Our target is a secreted protein from Streptomyces, possibly a single domain of it, and our binder is a 65-residue minibinder.

Target sequence: MAAALCGLVLLTGSSSAAAPPALAHEPVLCLGSENTAFFPGLSLTPRPTQIDGHASYSCSGGAAEPVAAGGHIHGEASAASCVDVHSLPAQPKPSKEIVHYADGAKSVIDYTSAPLVTRVAGALVLTLHGPVVAGRGKDAEATRTITLLPGRLPTACLAAEGLGHCTGPVSLLIAPRS

Starting design: GRVRIRDGVVVDDDGRRLPARIYLYPFPQDGRHYVQILILYRDADGNWKPIIVVVEDDALARRLR

All structures and changes in binding described here are computed, not measured.

The binder meets the target with four strands. The first makes backbone hydrogen bonds to the target's G7 and T12. On the second, Y23 lies against target L29 and L31, and F27 against P169. The third and fourth bring L40 and P50 to target L173, and W48 to P27 and A175. Each trial makes its swaps in the best design so far, the incumbent.

## Trial 1: P50Q

We begin on the binder's fourth strand with P50Q, replacing a proline that rests against target L173. The swap is predicted to be helpful, and it carries forward. Glutamine keeps the L173 contact. It also supplies the backbone NH that proline lacks, so it may simply suit a strand better.

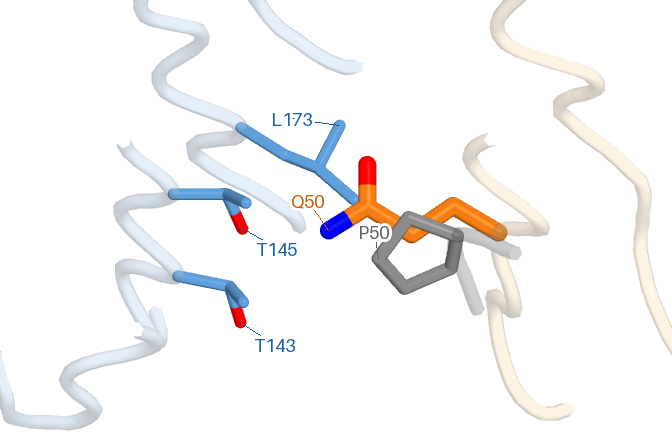
P50Q near target T143, T145 and L173, with the old side chain gray, the new one orange and target residues blue. In every panel, a dashed line is a polar contact in that particular model; the text goes by what most predictions agree on, which may be fewer bonds.

## Trial 2: D12G, D13Q, R32Q

Next come D12G, D13Q and R32Q. Both aspartates graze target C6, and the arginine grazes G151. This design scores below the incumbent. Binder G12 has no lasting contact, Q13 brushes target A4, and Q32 settles against R152, while binder V54 leaves target T147. Glycine may loosen the first strand, but we cannot separate the swaps.

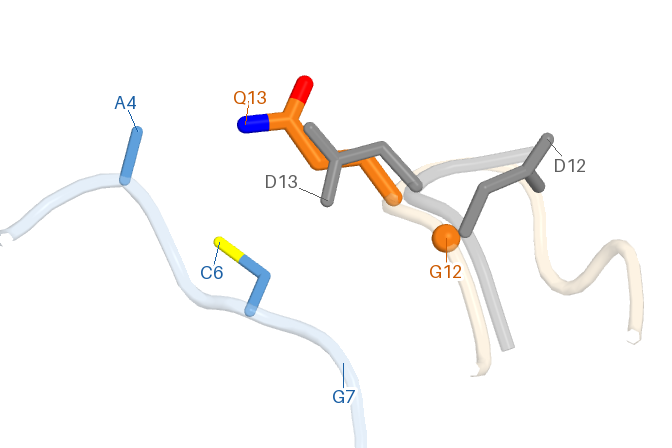
D13Q and D12G beside target A4, C6 and G7.

## Trial 3: V11I, Q29R, R42K

Now take V11I, Q29R and R42K. Binder V11 skims target C6 and L8, and R42 skims A24, while Q29 lies on L149 and hydrogen-bonds to the T167 backbone. The combination is expected to reduce affinity. Binder R29 keeps that bond, adds one to the target's L148 backbone and packs against P150, while I11 and K42 touch little or nothing. Elsewhere, binder Y34 loses its bond to the P150 backbone and Q50 leaves L173, which may outweigh the gains.

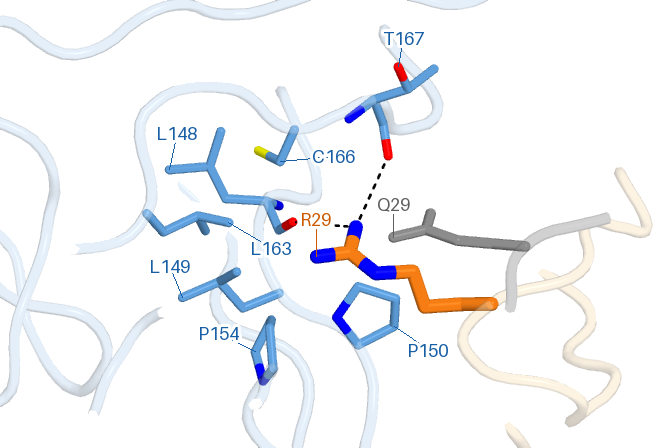
Q29R among target residues including L148, L149, P150 and T167.

## Trial 4: V3I, V9I, V53E

Here we have V3I, V9I and V53E. Binder V3 sits on target L31, V9 pairs its backbone with L10, and V53 just reaches V120. The set is predicted to be harmless, scoring about level, and the incumbent stays. Binder I3 still covers L31 and E53 still grazes V120. I9 loses the backbone pairing, which suggests that it contributes little.

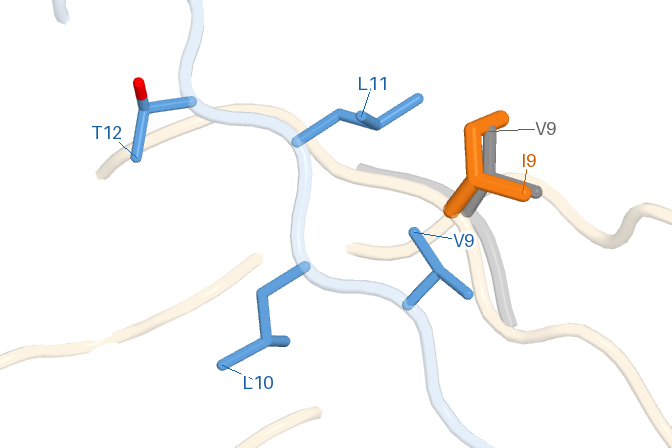
V9I alongside target V9, L10, L11 and T12.

## Trial 5: G46P

G46P replaces a fourth-strand glycine that has no regular partner on the target. It is predicted to be harmful. The proline reaches target S178, but the binder shifts, and its V3, L38 and Q50 come away from target L31, L29 and L173. Proline probably restricts a backbone that needs glycine's freedom.

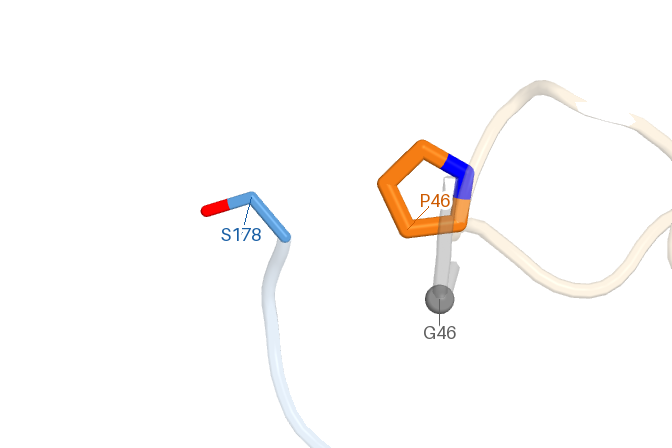
G46P next to target S178.

## Trial 6: D7P, V11I, R21K

Consider D7P, V11I and R21K. Binder D7 hydrogen-bonds with target T12, V11 brushes C6 and L8, and R21 forms a salt bridge with E26. Together they are expected to enhance affinity, and all three join the incumbent. Yet P7 and I11 hold no lasting target contact, and K21 only grazes E26 in this model. The contacts do not explain the gain, and no single swap can take the credit.

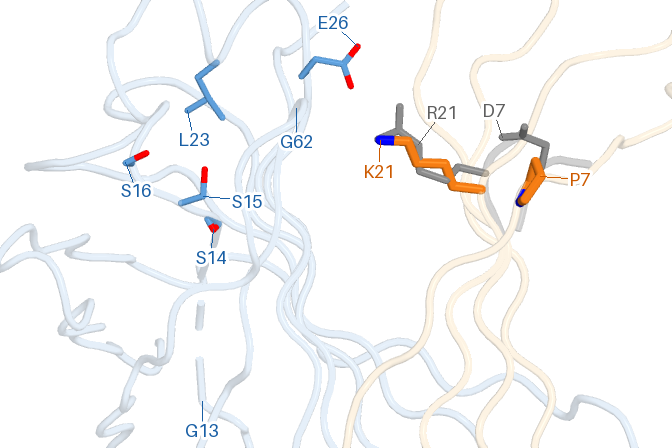
D7P and R21K with target residues including G13, S14, S15 and E26.

## Trial 7: I5V, D30E, Q50A

The swaps are I5V, D30E and Q50A. Binder I5 lightly touches target S60, D30 is free of the target, and Q50 leans on L173. The result scores below the incumbent. Binder V5 loses contact, E30 skims target R152 and P154, and A50 hardly reaches L173. Alanine may be too short to cover that leucine, though it is not tested alone.

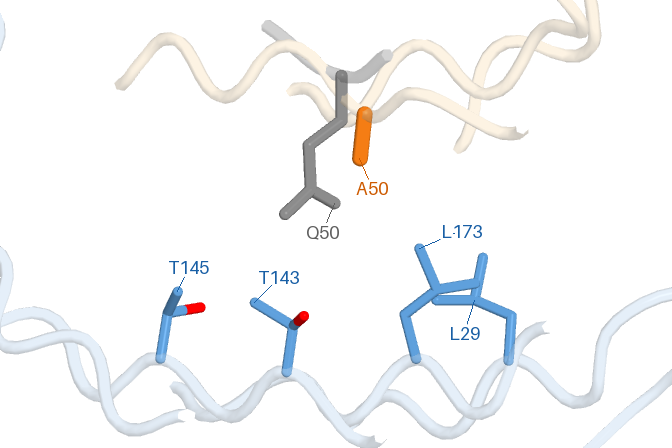
Q50A near target L29, T143, T145 and L173.

## Trial 8: V9I

V9I returns by itself, at a binder position that now has no regular target contact. Predicted affinity is essentially unchanged, and we keep the incumbent. Isoleucine finds no partner either. The binder does shift, giving up contacts with target L149 for others with P150 and P169, apparently an even trade.

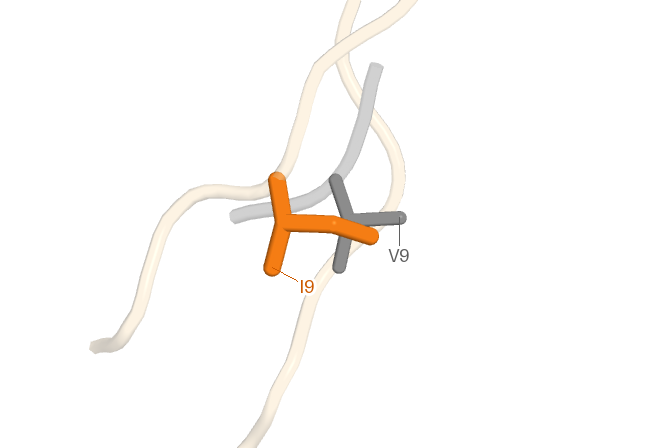
V9I, with no target residue close enough to draw.

## Trial 9: L38V, L40F, V53F

We turn to L38V, L40F and V53F. The binder's third-strand leucines, L38 and L40, cover target L29 and L173 respectively, while V53 grazes V120 and A121. The trio is predicted to be harmful. In a shifted pose, binder V38 moves to target L31, F40 spreads over P27, L29 and L173, and F53 makes no lasting contact. Added bulk may unseat the binder, but the cause is not isolated.

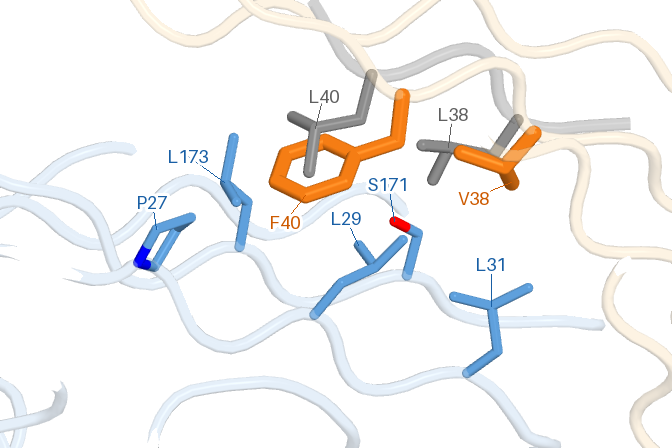
L40F and L38V facing target P27, L29, L31, S171 and L173.

## Trial 10: F27I, D30R, I52V

Now for F27I, D30R and I52V. Binder F27 lies across target L149 and P169, D30 has no partner, and I52 rests on T145. This design scores far below the incumbent. Binder I27 and V52 keep the same partners and R30 finds none, but Y34 and V54 both leave target L149. Smaller side chains may pack less snugly, and the charge reversal could also matter.

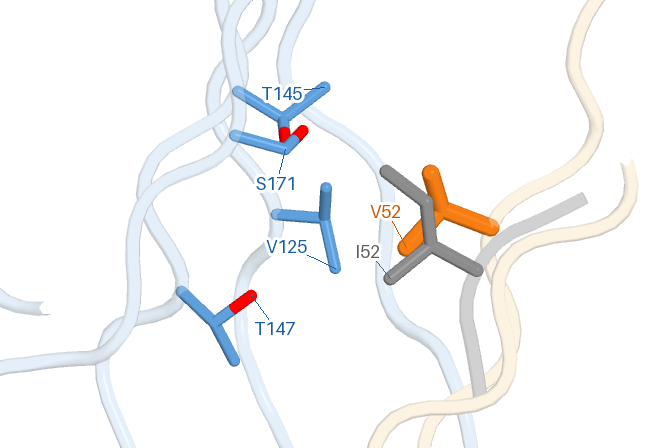
I52V near target V125, T145, T147 and S171.

## Trial 11: L38V

This time L38V comes alone, shortening the binder leucine that lies on target L29. It is expected to enhance affinity, and it enters the incumbent. Valine touches both L29 and L31, and binder Q29 gains a hydrogen bond to the target's T167 backbone. A compact, branched side chain favors a strand and seems to fit these leucines well. Looking back, trial 9's loss points to L40F, V53F or both.

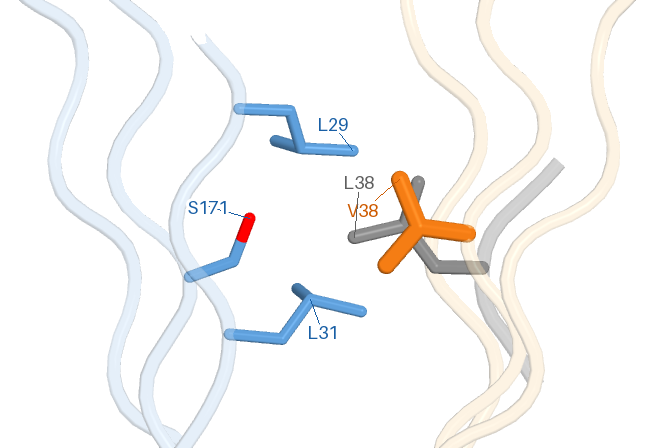
L38V opposite target L29, L31 and S171.

## Trial 12: I5V, I11R, F27L

Next are I5V, I11R and F27L. Binder I5 brushes target S60, I11 has no steady partner, and F27 spans L149 and P169. We get a design that scores below the incumbent. V5 and R11 change little in contact, but L27 trades target L149 for S33, and as the binder shifts its Y23 leaves L31. Weaker coverage of these leucines is a plausible cause.

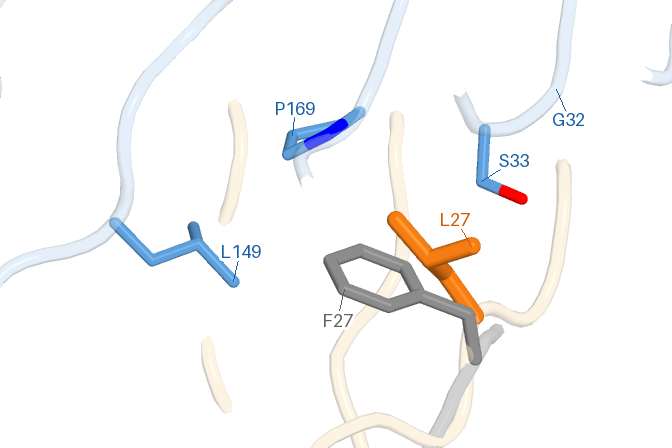
F27L with target G32, S33, L149 and P169.

## Trial 13: V9I

We try V9I on the updated incumbent, whose V9 still has no lasting target contact. The swap is predicted to be harmless but no help, and is not kept. Although the pose shifts, isoleucine gains no partner, so its extra carbon presumably has nothing to do.

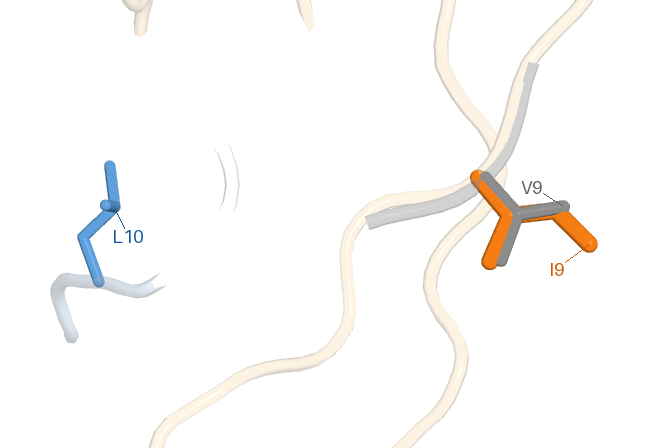
V9I near target L10.

## Trial 14: F27Y, N47D, Q50F

Take F27Y, N47D and Q50F. Binder F27 covers target L149 and P169, and N47 hydrogen-bonds to S178. Q50 lies on L173 and by now also bonds to S171. These swaps are expected to reduce affinity. Binder Y27 adds contact with target S33 and a bond to the G168 backbone, and D47 keeps its bond. F50 reaches L29 and T143 as well as L173 but gives up the S171 bond. That loss, or the cost of burying new polar groups, may offset the extra packing.

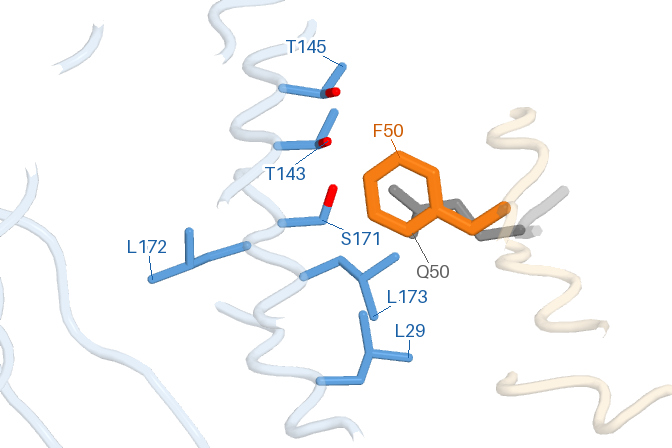
Q50F among target residues including L29, T143, S171 and L173.

## Trial 15: R6H, F27W, Y34A

Here the swaps are R6H, F27W and Y34A. Binder R6 skims target S15, F27 and Y34 share L149, and F27 also covers P169. The combination is predicted to be harmful. Binder W27 keeps both partners, extends to T167 and G168 and bonds to S33, while H6 loses contact and A34 scarcely reaches L149. The pose shifts, and the larger ring may not make up for the missing tyrosine.

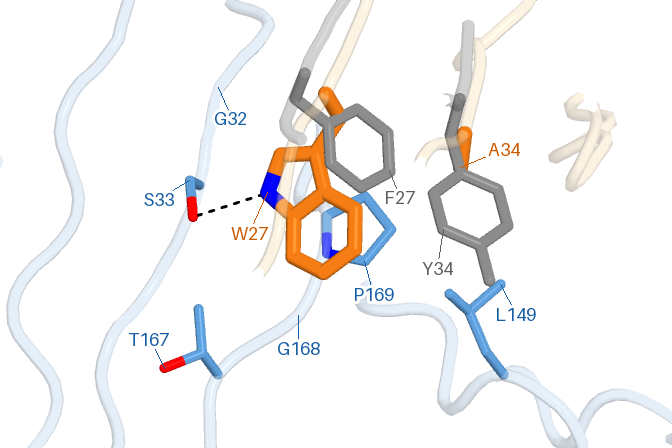
F27W and Y34A around target residues including S33, L149 and P169.

## Trial 16: V53E

V53E puts a charge at a fourth-strand binder position that currently has no steady partner. It scores about level with the incumbent, which stays. The pose shifts, but glutamate makes no lasting contact either and probably remains in solvent.

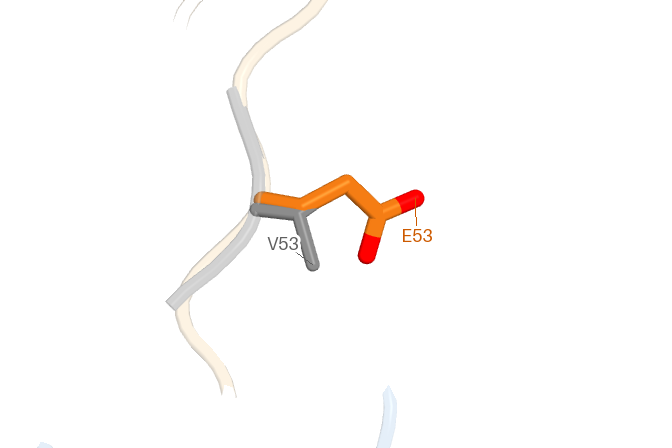
V53E, with no target residue near enough to draw.

## Trial 17: V38Q

V38Q replaces the binder valine lying on target L29 and L31. The swap is expected to reduce affinity. Glutamine keeps L29 and bonds to S171, but loses L31, and in the shifted pose binder Q29 loses its bond to the T167 backbone. A long polar side chain seems a poorer match for this leucine pair.

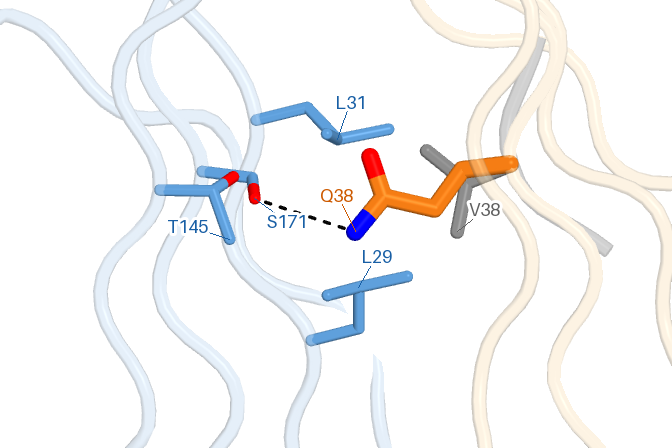
V38Q facing target L29, L31, T145 and S171.

## What this target wants

The best design is trial 11's, carrying D7P, V11I, R21K, L38V and P50Q. It scores far above the start, and its interface is modelled with confidence.

Final design: GRVRIRPGVVIDDDGRRLPAKIYLYPFPQDGRHYVQIVILYRDADGNWKQIIVVVEDDALARRLR

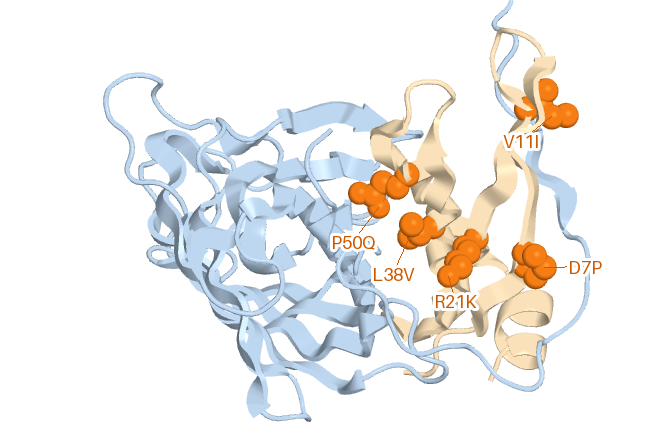
The final complex, with the target pale blue, the binder pale orange and side chains that differ from the start as orange spheres.

The predictions favor nonpolar cover for the target's leucines. Binder V3, Y23, Y25 and V38 gather around target L29 and L31, and at binder position 38 compact valine beats both leucine and glutamine. Binder L40 and Q50 cover target L173, W48 lies on P27 and A175, and I52 on T145. Binder F27, Y34 and V54 surround target L149. Every design replacing F27 scores lower, though always with other swaps present.

Polar contacts complete the modelled interface: binder K21 with target E26, Q29 and Q36 with the T167 and V170 backbones, N47 with S178, and Q50 with S171. Binder positions 9 and 53 tolerate isoleucine and glutamate respectively.

The predictions argue against proline at binder positions 46 and 50, and against gaining a hydrogen bond or broader contact at the expense of the packing already in place.